# Mutating a minibinder against a bacterial ESAT-6-like protein

Target sequence: MASNTVQVNYDEMTTIIKSMKSEQSEILQLTRQTKSKVDALHNNQWIGDAANKFDNEMAQRILPGMNRVASALGSAADCAQKIVNTIRDADEGTKSFFSNLG

Starting binder sequence: DDDDLEEFRRAARDLRRARRRFRRRQEDDDDGDDLLDAAEAYARAAVRYLEAAYEVARRRMGSPSFAIESLIELAEFLSRRRSD

Computed backbone of the complex, before any changes:
């Protein structure tokens, strides 16, 4: 933040918000599919040290992490959308006010 | 000049590439090590993507009175890793 004012670009922020929502949906879908795959591997009696390591890392780190990232993407998109709407409403109010004066 | 947007576009491209690789590993079958590696790569790419999106939002909002701390706190929480 040197000497210039940072300005909101509504179109760019809207694109980023839509992108975050889309990626949230994809992560949730793949997380669900991955859990089904993990369950199927259990049912097929994949055993040994590699299988135990896979189960532990998927159940304790990767799947929970994917769910948390998806939740954060949704929350970030919602928060960003509220900020954009607030700024847009203030800007439209200013334009309407000037139009009514002239 | 638009370094933050270039980083976001790169992170988005990396995320989509990691997603495609992860989806392909799900369709193959019971090579669990490859599936685990692809899932971790996808999760890490998603964290970097979220961090890049936060950086664009911080630089483009232009009002210090807008609190995006919850977005920052969530991104920091997701970037943390359990370490031993």
């Amino acid at each position: 933040m040197a000497s210039n004012t940072v300005q909101v670009n509504y179109d760019e922020m809207t694109t980023i918000i839509k992108s975050m929502k889309s990626e949230q949906s994809e992560i949730l879908q793949l997380t669900r599919q991955t859990k089904s795959k993990v369950d199927a591997l259990h049912n097929n009696q994949w055993i040994g040290d590699a299988a135990n390591k896979f189960d532990n890392e998927m159940a304790q780190r990767i799947l929970p992490g994917m769910n948390r990232v998806a939740s954060a993407l949704g929350s970030a998109a919602d928060c960003a959308q509220k900020i954009v709407n607030t700024i847009r409403d203030a800007d439209e109010g200013t334009k309407s006010f000037f139009s009514n004066l002239g | 000049d638009d370094d933050d947007l270039e980083e976001f576009r790169r992170a988005a491209r990396d995320l989509r590439r990691a997603r495609r690789r992860f989806r392909r590993r799900q369709e193959d079958d019971d090579d669990g090590d490859d599936l685990l590696d692809a899932a971790e790569a996808y999760a890490r790419a998603a964290v970097r993507y979220l961090e890049a999106a936060y950086e664009v939002a911080r630089r483009r909002m232009g009002s210090p009175s807008f609190a995006i701390e919850s977005l920052i706190e969530l991104a920091e929480f997701l970037s943390r890793r359990r370490s031993d």

The site on this ESAT-6-like protein is mostly helical, with nonpolar residues such as Met20, Leu30, Phe54 and Leu73 alongside charged ones such as Glu23, Lys37 and Arg61. The binder has 84 residues and three helices. All structures and binding effects here are computed, and none is measured by experiment. Every mutation is in the binder, and each mutant is made from, and compared with, the best design so far.

Mutant 1. Problem: What happens with Phe22Leu in helix 1 and Met61Phe in helix 2? Solution: Predicted affinity increases. The binder's Met61 lies against target Met13 and Ile83, whereas Phe61 meets target Asn9, Met13 and Ile87, and neighboring binder Arg60 gains a hydrogen bond to Asn9. The smaller Leu22 keeps target Leu30 but gives up Thr34 and Met66. A broad aromatic ring may cover the largely nonpolar patch at Met13 better than methionine does, though neither mutation is tested alone. Both are carried forward in the new best design so far.

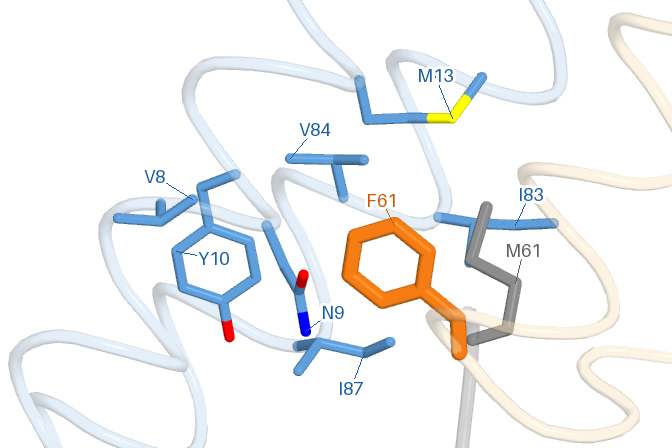
Met61Phe is shown near target Asn9, Met13, Ile83 and Ile87, with the old side chain gray, the new one orange and target residues blue. Dashes in these pictures mark polar contacts in a single prediction; the description keeps to bonds found in a majority of the models.

Mutant 2. Problem: How do the loop mutations Asp29Gly and Arg82Gln affect the design? Solution: Predicted affinity is about the same. The binder's Asp29 only grazes target Lys37, and Gly29 hydrogen-bonds to that lysine through its backbone. Position 82 trades a marginal contact with target Arg61 for an equally faint one with Glu57. Both original side chains probably contribute little, and neither mutation is kept.

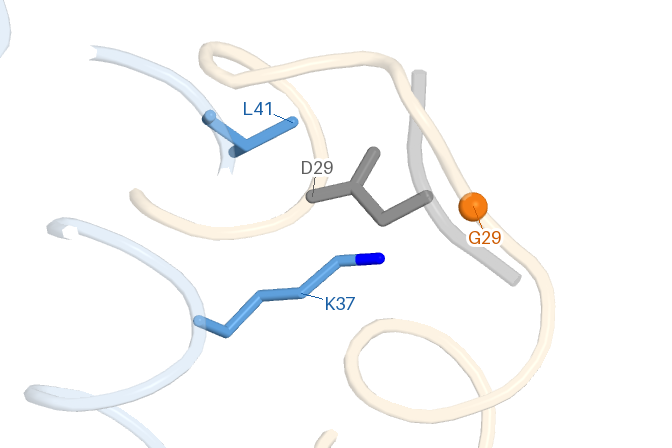
Asp29Gly is shown with target Lys37 and Leu41.

Mutant 3. Problem: What follows from Leu22Phe and Gln26Ala, both in helix 1? Solution: This pair is expected to hurt binding. The binder's Phe22 recovers target Thr34 and Met66. Its Gln26, however, touches target Gln33 and hydrogen-bonds to Thr34 and the Leu30 backbone, and Ala26 replaces all this with a backbone hydrogen bond to target Lys37. Alanine may be too short to cover this surface, although the returning phenylalanine could share the cost. The mutant is dropped.

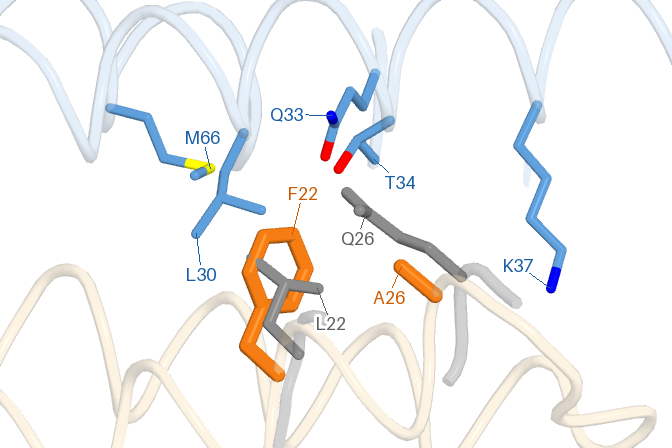
Gln26Ala and Leu22Phe are shown with target Leu30, Gln33, Thr34, Lys37 and Met66.

Mutant 4. Problem: How does the binder fare with Arg16His in helix 1 and Ala53Leu in helix 2? Solution: Predicted affinity decreases. The local contacts do not explain this: binder His16 turns a faint contact with target Glu23 into a hydrogen bond, and Leu53 rests against target Met20, which alanine only skims. Elsewhere, hydrogen bonds from binder Tyr49 to the target Ser19 side chain and from binder Gln26 to the target Leu30 backbone disappear. Perhaps the larger leucine nudges the helices out of place. Neither mutation is kept.

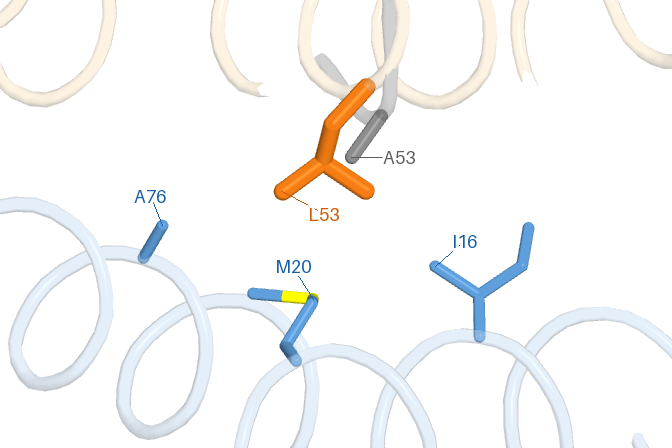
Ala53Leu is shown with target Ile16, Met20 and Ala76.

Mutant 5. Problem: What is the effect of Phe8Gly in helix 1 with Glu40His in helix 2? Solution: Predicted affinity falls sharply, and the complex can no longer be modelled with confidence. In the best design so far, binder Phe8 covers target Ile16, while binder Glu40 forms a salt bridge with target Arg61 and touches Ile62. Glycine removes the ring and tends to destabilize helices, and histidine lacks the negative charge that complements arginine. Either could be responsible, and both are discarded.

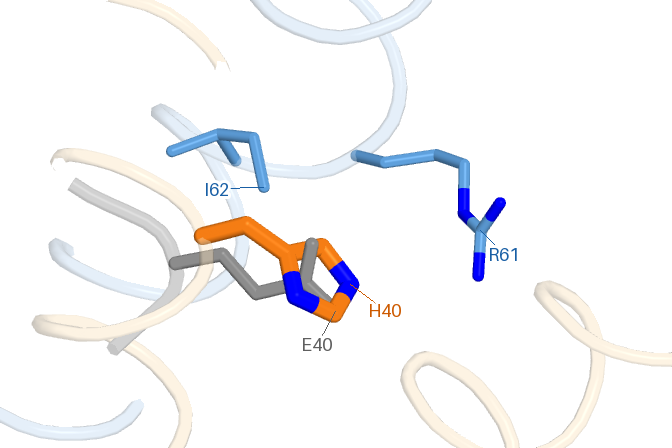
Glu40His is shown with target Arg61 and Ile62.

Mutant 6. Problem: What do Leu35Thr and Leu50Glu, both in helix 2, do to the design? Solution: They are expected to hurt binding greatly. The binder's Leu35 lies against target Lys37 and Met58, while the shorter Thr35 contacts Phe54 instead. Binder Glu50 keeps leucine's neighbors, target Ala72 and Leu73, but neither can compensate for a carboxylate. Shielding that charge from water is a likely penalty, as is the loss of nonpolar surface at position 35. The mutant is set aside.

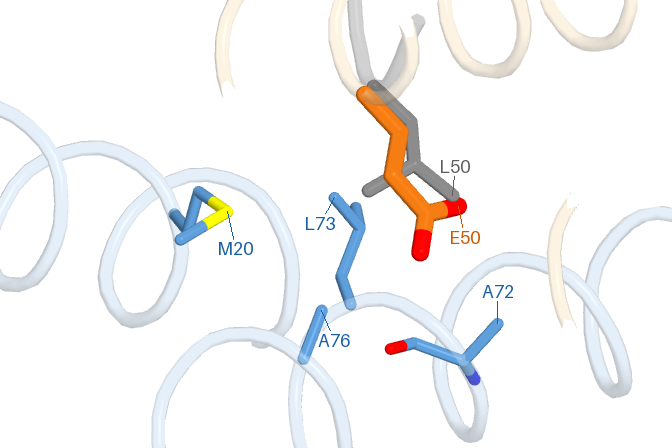
Leu50Glu is shown with target Met20, Ala72, Leu73 and Ala76.

Mutant 7. Problem: What results from Arg16Glu in helix 1 and Tyr49Ala in helix 2? Solution: A large decrease in affinity is predicted. The binder's Tyr49 nestles against target Met20, Glu23 and Leu73, hydrogen-bonding to the Ser19 side chain and the backbone of Ser19 and Met20. Ala49 has no lasting contact. Nor does binder Glu16, which puts a negative charge where arginine brushes target Glu23. Losing the tyrosine's ring and hydroxyl is probably the greater cost, but the two effects are not separated. Neither mutation stays.

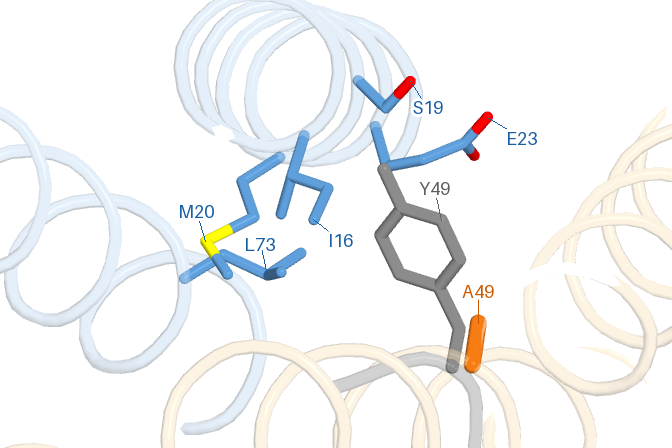
Tyr49Ala is shown with target Ile16, Ser19, Met20, Glu23 and Leu73.

Mutant 8. Problem: How does Leu22Phe in helix 1 combine with Leu36Trp in helix 2? Solution: Predicted affinity drops steeply. Binder Trp36 meets the same target residues as leucine, namely Phe54, Glu57 and Met58, and Phe22 adds target Thr34 to its contact with Leu30. Meanwhile binder Leu35 loses target Lys37 and Met58, and binder Gln26 loses its hydrogen bond to the target Leu30 backbone. This suggests that the added bulk displaces neighbors. Both leucines are retained.

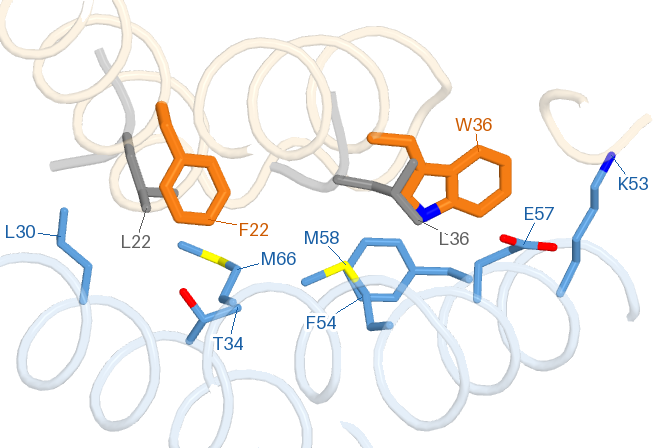
Leu36Trp and Leu22Phe are shown with target Leu30, Thr34, Phe54, Glu57, Met58 and Met66.

Mutant 9. Problem: What comes of Gln26Trp in helix 1 and Ala67Ile in a loop? Solution: Together they are expected to hurt binding. Binder Trp26 lies on target Thr34 and Lys37, with a backbone hydrogen bond to the lysine, but gives up glutamine's hydrogen bonds and its contact with target Gln33. Binder Ile67 reaches target Ala76, where alanine has no stable partner. Binder Leu35 again loses target Met58, so the large indole may fit this end of the interface poorly. The best design so far is unchanged.

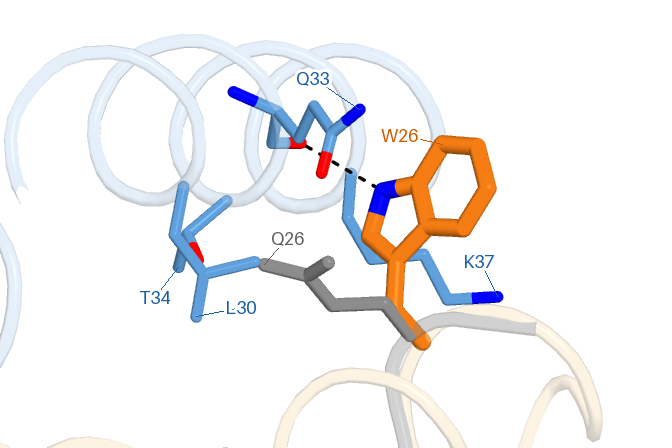
Gln26Trp is shown with target Leu30, Gln33, Thr34 and Lys37.

Mutant 10. Problem: What happens with Gln26Ile in helix 1 and Leu78Phe in helix 3? Solution: This combination is expected to help binding. Binder Ile26 also gives up glutamine's hydrogen bonds, but unlike alanine or tryptophan it fits against both target Gln33 and Thr34, while its backbone bonds to Lys37. Binder Phe78 exchanges leucine's slight contact with target Val69 for one with Gly65, whose lack of a side chain can leave room for a ring. Better shape matching is a plausible reason, although the credit cannot be divided. Both mutations join the best design so far.

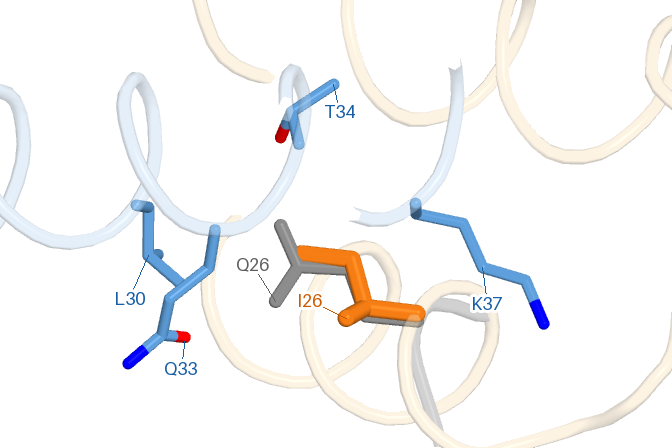
Gln26Ile is shown with target Leu30, Gln33, Thr34 and Lys37.

Mutant 11. Problem: What is the outcome of Asp29Ser in a loop and Ala46Gly in helix 2? Solution: Little change in affinity is predicted. The binder's Asp29 now forms a salt bridge with target Lys37, which Ser29 replaces with a backbone hydrogen bond. Binder Gly46 keeps only a trace of alanine's contact with target Val69, while binder Asp30 picks up target Leu41. These small losses and gains may cancel, and the mutations are not carried forward.

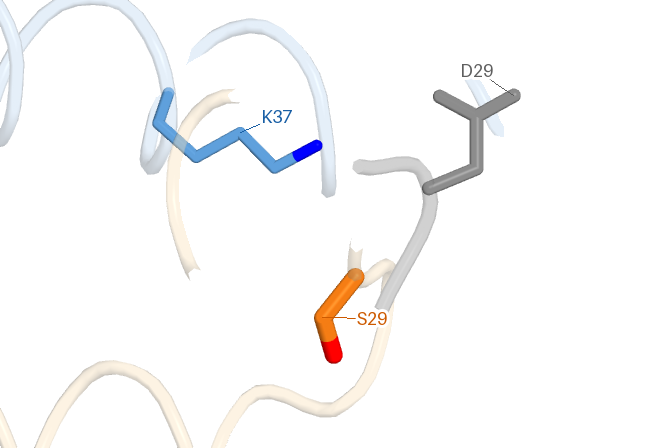
Asp29Ser is shown with target Lys37.

Mutant 12. Problem: How does the design respond to Glu6Arg in helix 1 and Ser83Asp in the terminal loop? Solution: Predicted affinity holds roughly steady. Neither binder position has a persistent target contact before or after mutation, which probably explains why the charge changes are tolerated. Elsewhere, binder Phe66 swaps target Cys79 for Met20. The best design so far stands.

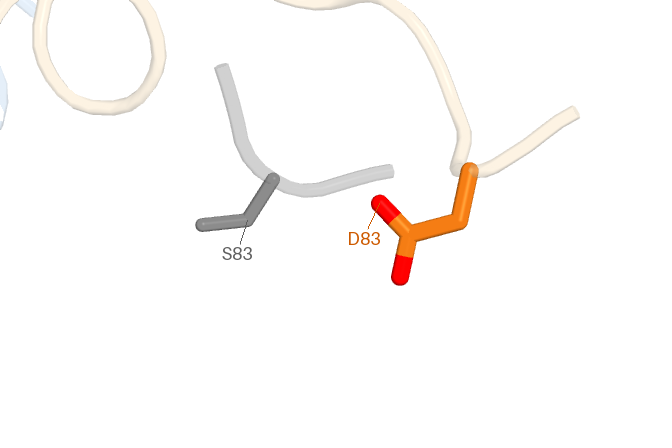
Ser83Asp is shown with the old binder overlaid on the new pose and no target residue near enough to draw.

Mutant 13. Problem: What do Phe77Ile in helix 3 and Arg80Gln in the terminal loop bring? Solution: The pair is expected to make little difference to binding. The binder's Phe77 spans target Arg61, Pro64, Gly65 and Arg68, whereas Ile77 keeps only Arg68. Binder Gln80 loses arginine's glancing contact with target Arg61. New contacts with target Arg68, a hydrogen bond from binder Ser70 and packing by binder Glu73, may offset the missing ring. Neither mutation is adopted.

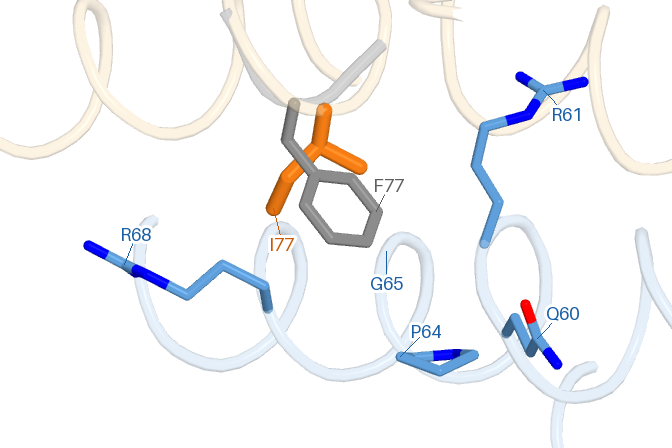
Phe77Ile is shown with target Gln60, Arg61, Pro64, Gly65 and Arg68.

Mutant 14. Problem: How do Leu35Gln and Ala46Met, both in helix 2, turn out? Solution: Predicted affinity decreases substantially. Like threonine before it, binder Gln35 leaves target Lys37 and Met58 for Phe54, and binder Leu36 loses its own contact with Phe54. Binder Met46 extends beyond target Val69 to Leu73. A polar amide probably suits the nonpolar surroundings of position 35 poorly, though crowding by methionine could also contribute. The mutant is discarded.

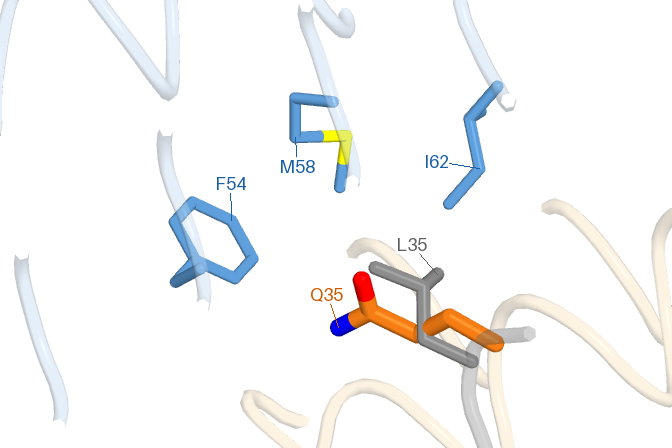
Leu35Gln is shown with target Phe54, Met58 and Ile62, with the old binder overlaid on the new pose.

Mutant 15. Problem: What is the effect of Val47Ile in helix 2 and Phe66Arg in a loop? Solution: Predicted affinity is essentially unchanged. Binder Ile47 settles against target Val69, which valine only brushes, while binder Ala46 loses that contact. Binder Arg66 abandons phenylalanine's contacts with target Ala76 and Cys79 and finds no steady replacement. This loop's packing thus seems dispensable, unless isoleucine compensates. Neither mutation is kept.

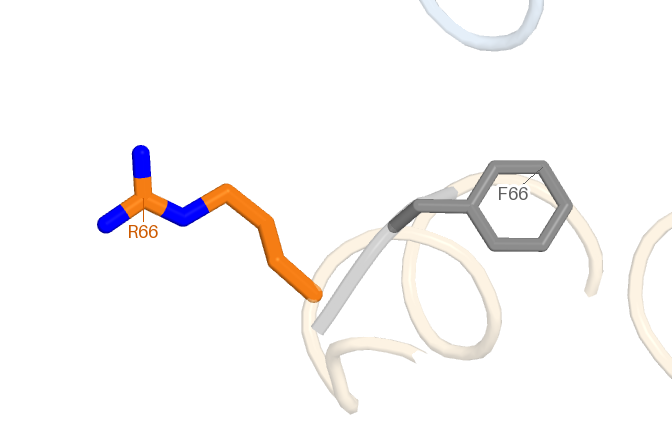
Phe66Arg is shown with the old binder overlaid on the new pose and no target residue within drawing range.

Mutant 16. Problem: What follows from Ile26Glu in helix 1 and Leu35Asp in helix 2? Solution: These are expected to hurt binding severely. Binder Glu26 keeps target Gln33 and Thr34, packs against Lys37 and adds hydrogen bonds to Thr34. Binder Asp35 forms a salt bridge with target Lys37 but trades Met58 for Phe54. The new polar bonds probably cannot repay the cost of stripping water from the carboxylates, especially beside Phe54. The pair is dropped.

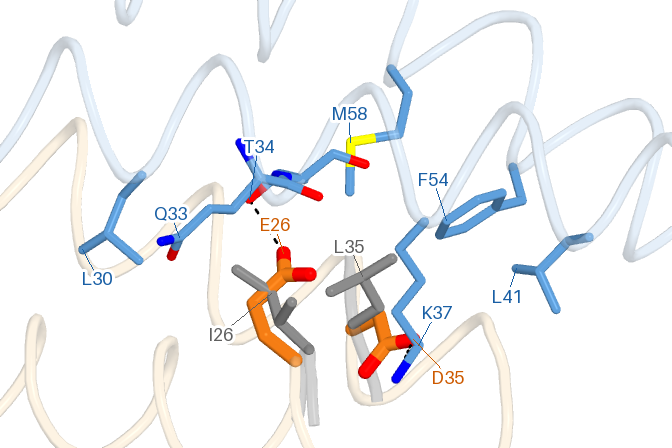
Ile26Glu and Leu35Asp are shown with target Leu30, Gln33, Thr34, Lys37, Phe54 and Met58.

The best design overall is mutant 10, which carries Phe22Leu, Gln26Ile, Met61Phe and Leu78Phe. Its interface is modelled with confidence, and its predicted affinity is far higher than that of the starting binder.

Final binder sequence: DDDDLEEFRRAARDLRRARRRLRRRIEDDDDGDDLLDAAEAYARAAVRYLEAAYEVARRRFGSPSFAIESLIELAEFFSRRRSD

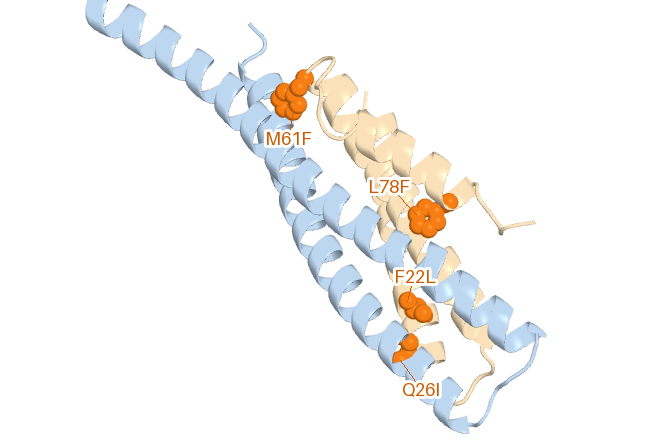
The whole final complex is shown with the target pale blue, the binder pale orange and the side chains that differ from the start as orange spheres.

What does this target want from a binder? Since mutations come in pairs, each preference is an inference. The predictions favor a largely nonpolar helix 2, with Leu35 and Leu36 against target Phe54 and Met58, Leu50 against target Ala72 and Leu73, and Phe61 over target Met13 and Ile87. Binder Tyr49 supplies both a ring and hydrogen bonding near target Ser19 and Met20. They also favor keeping binder Phe8 on target Ile16 and binder Glu40 paired with target Arg61. Medium-sized aliphatic side chains at binder positions 22 and 26 appear to suit the target's Leu30 to Thr34 stretch, and binder Phe78 is favored over target Gly65.

The predictions disfavor polar or charged residues at binder positions 35 and 50, removal of the rings at 8 and 49, tryptophan at 26 or 36, and probably extra bulk at 22, 46 or 53. Binder positions 6, 29, 66, 77, 80, 82 and 83 tolerate the substitutions tried. Overall, the predictions favor close nonpolar fit over extra hydrogen bonds or salt bridges gained at its expense.